Interviewer: The target is a bacterial SAM-dependent methyltransferase, with this sequence: MMATQFSLGGLLRRAGLSSEPEGSRHAPADARIARALAEFRNHGHRAVRMLDLDCADGSRLLGAAETARALGFVAIEGRGVSLWTAGIRHARRQAEIDAHPSTSLAFEIAEPIAALASEHDGAADLIFLSEPMPYPCSPLGAALARLGGRVLANG

The starting minibinder is: MEEEEKRSAEERLEELLEKLKNLKKDRSKLQRMREKNKKKPGGSKEADEIFLEELKEIMKEILEVKKEIKEIEEEMKKE

The predicted pose of the binder on its target:
Amino acid sequence: MMATQFSLGGLLRRAGLSSEPEGSRHAPADARIARALAEFRNHGHRAVRMLDLDCADGSRLLGAAETARALGFVAIEGRGVSLWTAGIRHARRQAEIDAHPSTSLAFEIAEPIAALASEHDGAADLIFLSEPMPYPCSPLGAALARLGGRVLANG
Amino acid sequence: MEEEEKRSAEERLEELLEKLKNLKKDRSKLQRMREKNKKKPGGSKEADEIFLEELKEIMKEILEVKKEIKEIEEEMKKE
């Protein structure tokens, strides 16, 4: 517990860690997302890049970024894609309102496979899906396997 | 006993190589974030100082890990 505090900068980052049942500006991160982020921190990672392949209005990725800040990540990157233009507009507006120096979020109108094709190999640490894990031989499954990040799928 | 020490050294080497890989990944992410922060109009000096300090710490850890890797590799060659 206390062994994870390293410095004044680390203490300040951990002091921002909180449960947010009330007053949160964004939906709480999925428990699986929070667990994955905590595991990365426990392995000593200071930075994380997340890719949300169906980000809708951005709430999942925005919440994940908030959780990452609470866990003490110093550098947080996120990319959310969706074909829902109104959702992307909303996500961009929320990201500007909630801007943090530690956090860089980009929201784009794109299909999942196109988004994966433009990601550098090994860049994304966490990849969020709103559907079950695809078969490895499918176009989406093959693209995910190429990148090698941890995939958090529904179902 | 000698076989257990050899296995332990090999396991430690694998751990260190993985740690080095992870440190280099973090370094790249922090460098990229620092560049993004520099390109923003009115970029945060506080964020730049935090990124730079973390990069300095990561570089120290990388050098320490590389030194330990070298020491283990040299010991394994003597056997």
């Amino acid at each position: 517990m206390m062994a994870t505090q390293f410095s004044l900068g680390g203490l300040l980052r951990r002091a921002g860690l909180s449960s947010e049942p009330e007053g949160s500006r964004h939906a709480p991160a999925d428990a699986r997302i929070a667990r994955a982020l905590a595991e990365f921190r426990n392995h000593g990672h200071r930075a994380v890049r997340m890719l949300d392949l169906d980000c809708a209005d951005g709430s999942r990725l925005l919440g994940a970024a908030e959780t990452a800040r609470a866990l003490g990540f110093v550098a947080i990157e996120g990319r959310g894609v969706s074909l829902w233009t109104a959702g992307i507009r909303h996500a961009r507006r929320q990201a500007e309102i909630d801007a943090h120096p530690s956090t860089s979020l980009a929201f784009e109108i794109a299909e999942p496979i196109a988004a994966l094709a433009s990601e550098h190999d090994g860049a994304a640490d966490l990849i969020f899906l709103s559907e079950p894990m695809p078969y490895p031989c499918s176009p989406l499954g093959a693209a995910l396997a190429r990148l090698g990040g941890r995939v958090l799928a529904n179902g | 006993m000698e076989e257990e020490e050899k296995r332990s050294a090999e396991e430690r080497l694998e751990e260190l190589l993985e740690k080095l890989k992870n440190l280099k990944k973090d370094r790249s992410k922090l460098q990229r974030m620092r560049e993004k922060n520099k390109k923003k109009p009115g970029g945060s000096k506080e964020a730049d100082e935090i990124f730079l300090e973390e990069l300095k710490e990561i570089m120290k850890e990388i050098l320490e890990v590389k030194k330990e890797i070298k020491e283990i590799e040299e010991e394994m060659k003597k056997e």

Designer: Every structure and outcome here is a computed prediction, with no experimental measurement behind it.

Interviewer: Might the binder's Lys29Met mutant be expected to bind the target more poorly?

Designer: No, it is predicted to bind better, and it becomes the template. On helix 1, Lys29 lies against target Ala47 and Val48 and pairs with Asp125. Methionine gives up that salt bridge but extends the packing to target Arg49 and Glu77. Binder Lys25 takes over Asp125 and hydrogen-bonds to the target backbone at Gly122 and Ala123, so the gain plausibly comes from this division of labour.

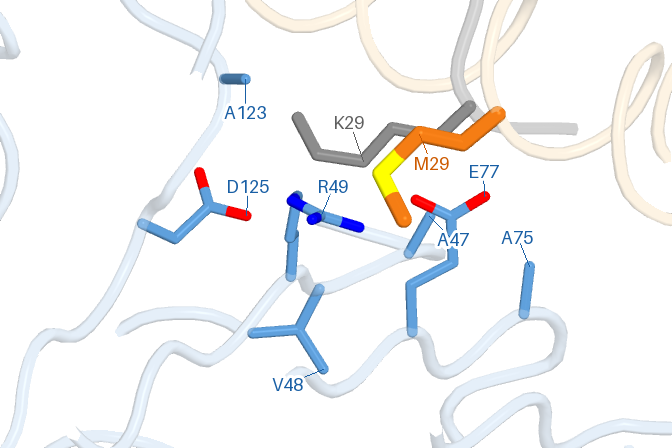
Lys29Met, with the old side chain gray, the new one orange, and target residues including Ala47, Val48, Arg49 and Asp125 blue. Each close-up shows one of several predicted models, with close polar atoms joined by dashes; the discussion ignores those that don't recur across predictions.

Interviewer: Does Ser44His/Glu54Tyr/Glu57Met give better affinity than the template has?

Designer: No, predicted affinity is about equal, so the template stays. His44, in the binder's loop, rests on target Pro101, which binder Asn37 now also reaches. On helix 2, Tyr54 lies against target Arg46 and Val74 without the former salt bridge, and Met57 makes no lasting contact. Added packing may offset the lost charge pair.

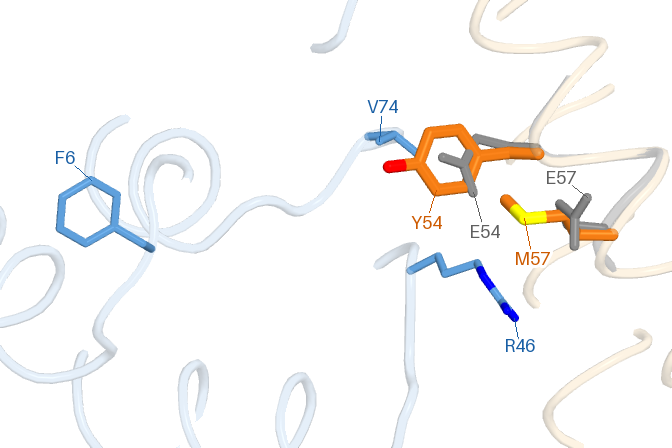
Glu54Tyr and Glu57Met with target Phe6, Arg46 and Val74.

Interviewer: Is Leu52Met favourable or unfavourable for binding?

Designer: Neither; it looks neutral in the prediction and is not kept. Both side chains are hydrophobic, and neither engages the target from this helix 2 position.

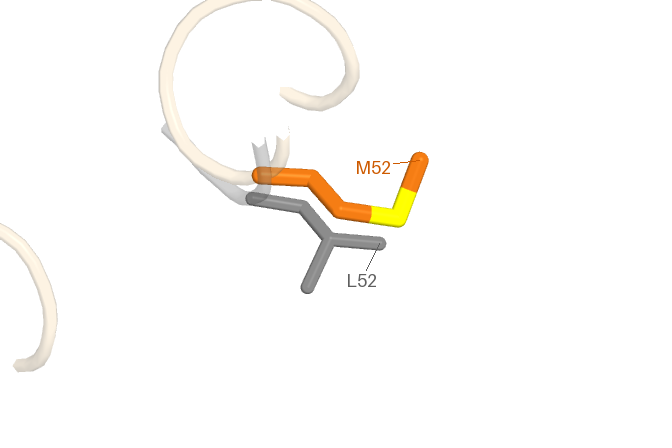
Leu52Met, with no target residue close enough to draw.

Interviewer: Would you tag Met29Glu/Lys36Tyr/Glu57Asp as better, worse or a tie?

Designer: Worse, by a large predicted margin, so it is dropped. Glu29 hydrogen-bonds to the backbone of target Val48, but packs less widely and brings a negative charge near target Asp125. Tyr36 still touches target Ser104 but loses lysine's hydrogen bond to it and the salt bridge to Glu77. Position 57 only grazes target Arg46 either way. Repulsion and lost pairing are likely causes, though no substitution is isolated.

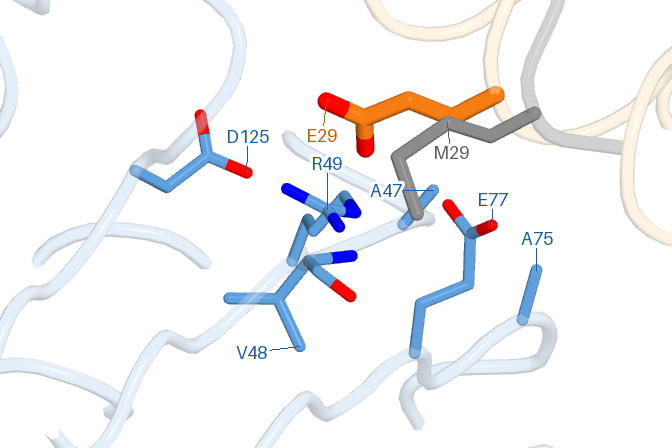
Met29Glu with target Ala47, Val48, Arg49, Glu77 and Asp125.

Interviewer: Might Lys25Met/Ile50Asn/Glu61Asp be expected to bind more poorly?

Designer: Yes, far poorer binding is expected, and the template stands. Methionine cannot replace Lys25's salt bridge to target Asp125 or its hydrogen bonds to the Gly122 and Ala123 backbone. Asn50 loses a faint contact with target Leu8, and binder Asp26 stops packing against target His45 and Arg46, while Asp61 still pairs with Arg46. Losing the lysine is the likeliest cause, but the others may contribute.

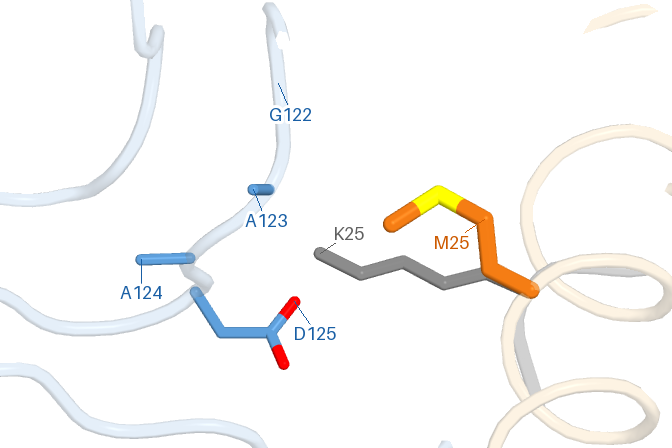
Lys25Met with target Gly122, Ala123, Ala124 and Asp125.

Interviewer: Does Glu54Asn improve on the template's affinity?

Designer: No, computed affinity is about the same, and the mutant is set aside. Asparagine trades the salt bridge to target Arg46 for a hydrogen bond and packing, while binder Glu57 picks up the charge pairing, which may compensate. Binder Asp26 again loses its packing on target His45 and Arg46, suggesting that this loss can be tolerated.

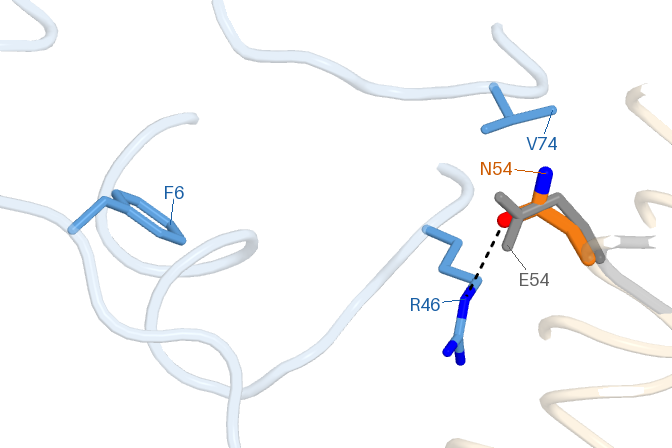
Glu54Asn with target Phe6, Arg46 and Val74.

Interviewer: State whether Met33Arg is favourable or unfavourable.

Designer: Favourable, by prediction, and it joins Met29 in the template. On helix 1, Met33 lies across target Ala75, Ser102, Thr103 and Ser104. Arginine keeps the Ala75 contact and hydrogen-bonds to the backbone of target Pro101, although binder Lys36 loses its hydrogen bond to Ser104. A long side chain with a polar tip may suit this meeting of strand and loop.

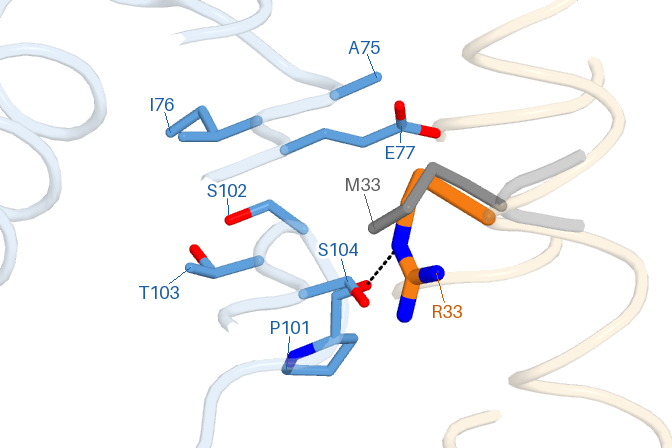
Met33Arg with target Ala75, Glu77 and Pro101 through Ser104.

Interviewer: Better, worse or tie for Glu15Ile/Glu54Asn/Glu64Asp?

Designer: A predicted tie, so none is carried forward here. Positions 15 and 64 have no stable hold on the target before or after. Asn54 again hydrogen-bonds to target Arg46 while binder Glu57 supplies the salt bridge, apparently an even exchange.

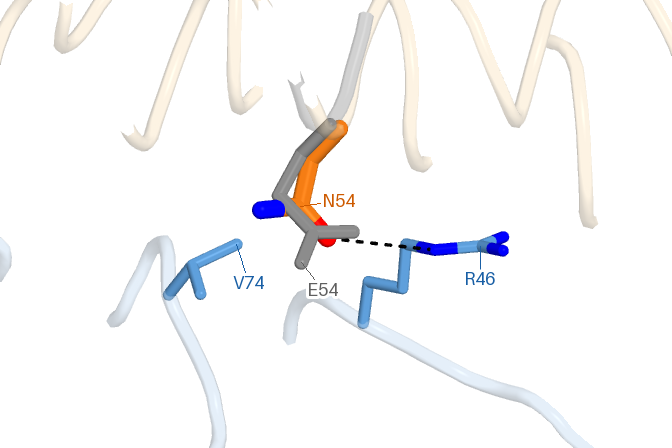
Glu54Asn with target Arg46 and Val74.

Interviewer: Might Glu15Ile alone weaken binding?

Designer: No, binding is expected to be similar, and the template is unchanged. Neither residue engages the target from this part of helix 1. Binder Arg33 gains a contact with target Ser102, without evident benefit.

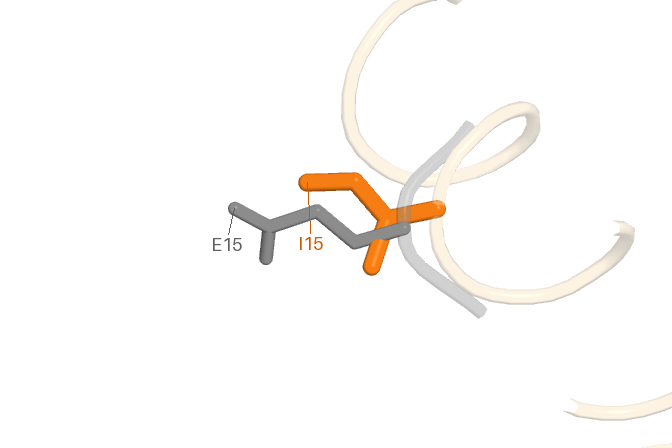
Glu15Ile, with no target residue near enough to show.

Interviewer: Does Glu57Ala give better affinity than the template?

Designer: No, modelled affinity is about equal, so Glu57 stays. In this template it only brushes target Arg46, as does alanine. Binder Glu54 and Glu61 already pair with that arginine, which may make another acid dispensable.

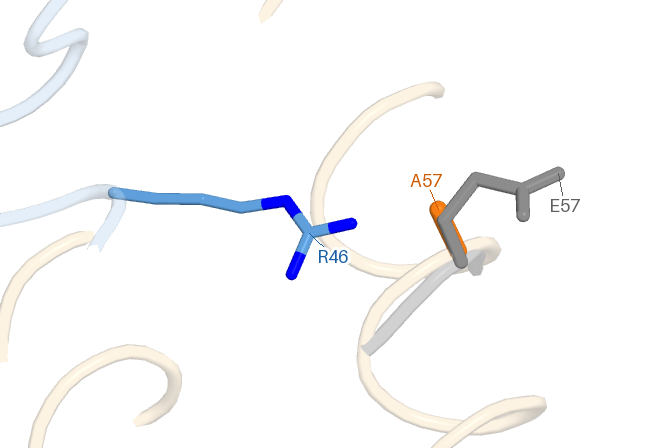
Glu57Ala with target Arg46.

Interviewer: Is Ala47Met/Glu54Asn/Glu68Ala favourable or unfavourable?

Designer: It is predicted to be favourable, and all three enter the template. The binder's Ala47, on helix 2, touches only target Pro101, whereas methionine spreads over His100, Pro101 and Ser102. Asn54 hydrogen-bonds to target Arg46 in place of the salt bridge, binder Ile50 now meets target Val74, and position 68 stays out of contact. Since Glu54Asn was neutral earlier, fuller coverage of the loop by Met47 is a reasonable explanation, but no mutant isolates it.

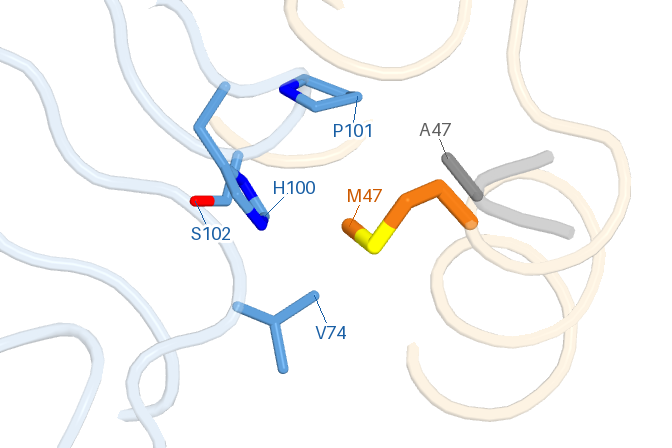
Binder Ala47Met with target Val74, His100, Pro101 and Ser102.

Interviewer: Tag Ile58Thr as better, worse or a tie.

Designer: A tie in the prediction, so Ile58 remains. Isoleucine leans on target Arg46 from helix 2, while threonine's hydroxyl hydrogen-bonds to it. Binder Asn54 loses its own hydrogen bond to that arginine, so one polar contact seems simply to replace another.

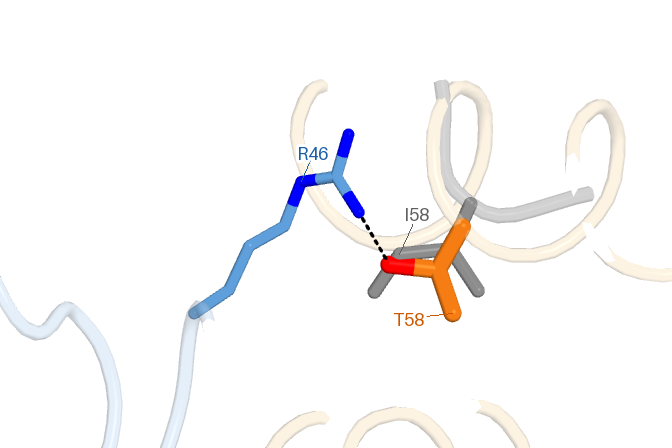
Ile58Thr with target Arg46.

Interviewer: Would you expect Glu71Ala to bind more poorly?

Designer: No, predicted binding is similar, and it is not adopted. Position 71 lies along helix 2 beyond the contact patch. A salt bridge appears between binder Arg33 and target Glu77, but brings no clear gain.

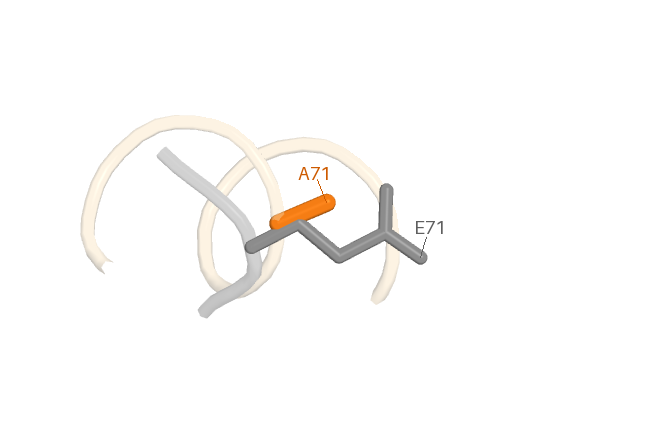
Glu71Ala, with no target residue within drawing range.

Interviewer: Does Glu64Asp raise affinity above the template's?

Designer: No, it is computed to be about equal, and the template holds. The substitution shortens a helix 2 side chain while keeping its charge, and neither form makes a lasting target contact.

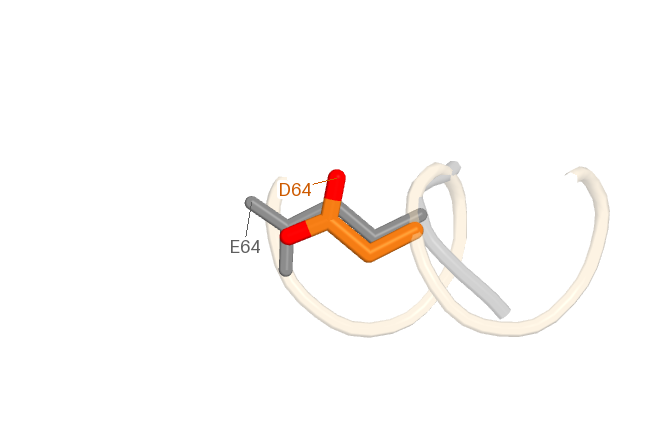
Glu64Asp, with no target residue close enough to appear.

Interviewer: State whether Arg32His/Glu57Lys/Glu61Asp is favourable or unfavourable.

Designer: Unfavourable, according to the prediction, so it is discarded. His32 loses the arginine's salt bridge from helix 1 to target Glu77. Glu57, which pairs with target Arg46 in this template, becomes a positively charged lysine resting on target Val74. Asp61 keeps its bridge to Arg46. The two lost charge pairs probably matter, along with some lost packing nearby, but the effects cannot be separated.

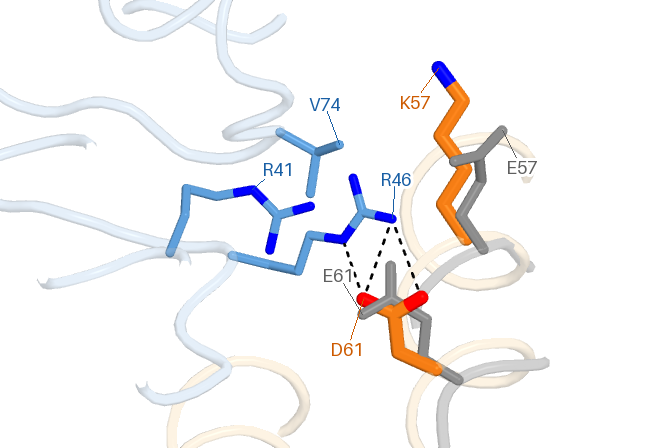
Glu57Lys and Glu61Asp, with the old binder laid onto the new pose, beside target Arg41, Arg46 and Val74.

Interviewer: Is Lys67Met better, worse or a tie?

Designer: A predicted tie, and it is not kept. Neither lysine nor methionine has a steady contact with the target at this helix 2 position, so the added hydrophobic surface presumably has nothing to meet.

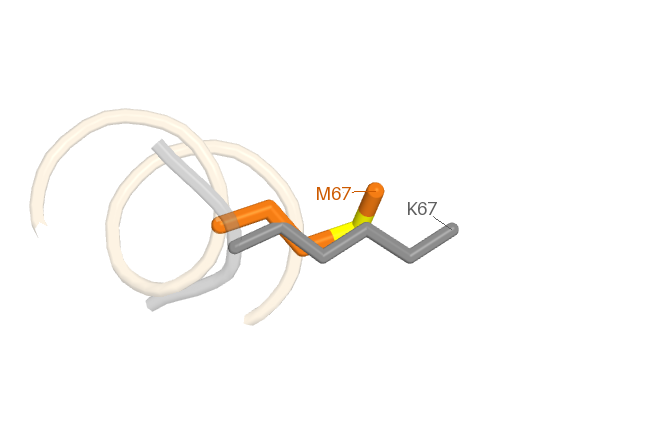
Lys67Met, with no target residue near enough to draw.

Interviewer: Which design comes out best overall?

Designer: The one carrying Lys29Met/Met33Arg/Ala47Met/Glu54Asn/Glu68Ala. It is predicted to bind far better than the start, and its interface is modelled with confidence. Its sequence is: MEEEEKRSAEERLEELLEKLKNLKKDRSMLQRRREKNKKKPGGSKEMDEIFLENLKEIMKEILEVKKAIKEIEEEMKKE

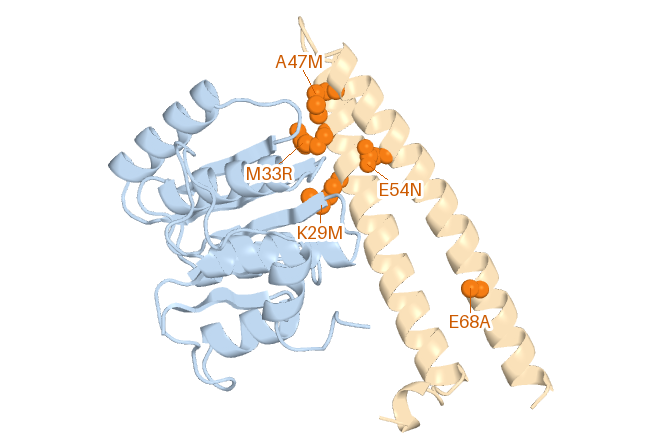
The whole final complex, with the target pale blue, the binder pale orange, and side chains that differ from the start as orange spheres.

Interviewer: What does this target want from a binder?

Designer: On helix 1, the predictions favour a hydrophobic centre flanked by positive charges. Binder Met29 covers target Ala47, Val48 and Glu77, and binder Leu30 sits against target Arg46, Val74 and Ala75. To either side, Lys25 holds target Asp125 and the neighbouring backbone, while Arg32 pairs with target Glu77. Arginine is preferred to methionine at 33, where it ends up against target Ala75 and Ser102, although its hydrogen bond to Pro101 does not persist.

On helix 2, they favour the design with a long hydrophobic side chain at 47, over the target loop from His100 to Ser102, and with Ile50 and Phe51 against target Val74. Target Arg46 is surrounded by the binder's acidic Glu57 and Glu61, polar Asn54 and nonpolar Ile58, with Asp26 reaching in from helix 1. Positions 54, 57 and 58 each tolerate some change on their own.

The predictions disfavour combinations that put an acid at 29 or remove the positive charge at 25, 32 or 36. Lysine or aspartate at 57 and aspartate at 61 appear only in those same combinations, so their own cost is uncertain. Substitutions away from the interface offer no predicted gain by themselves.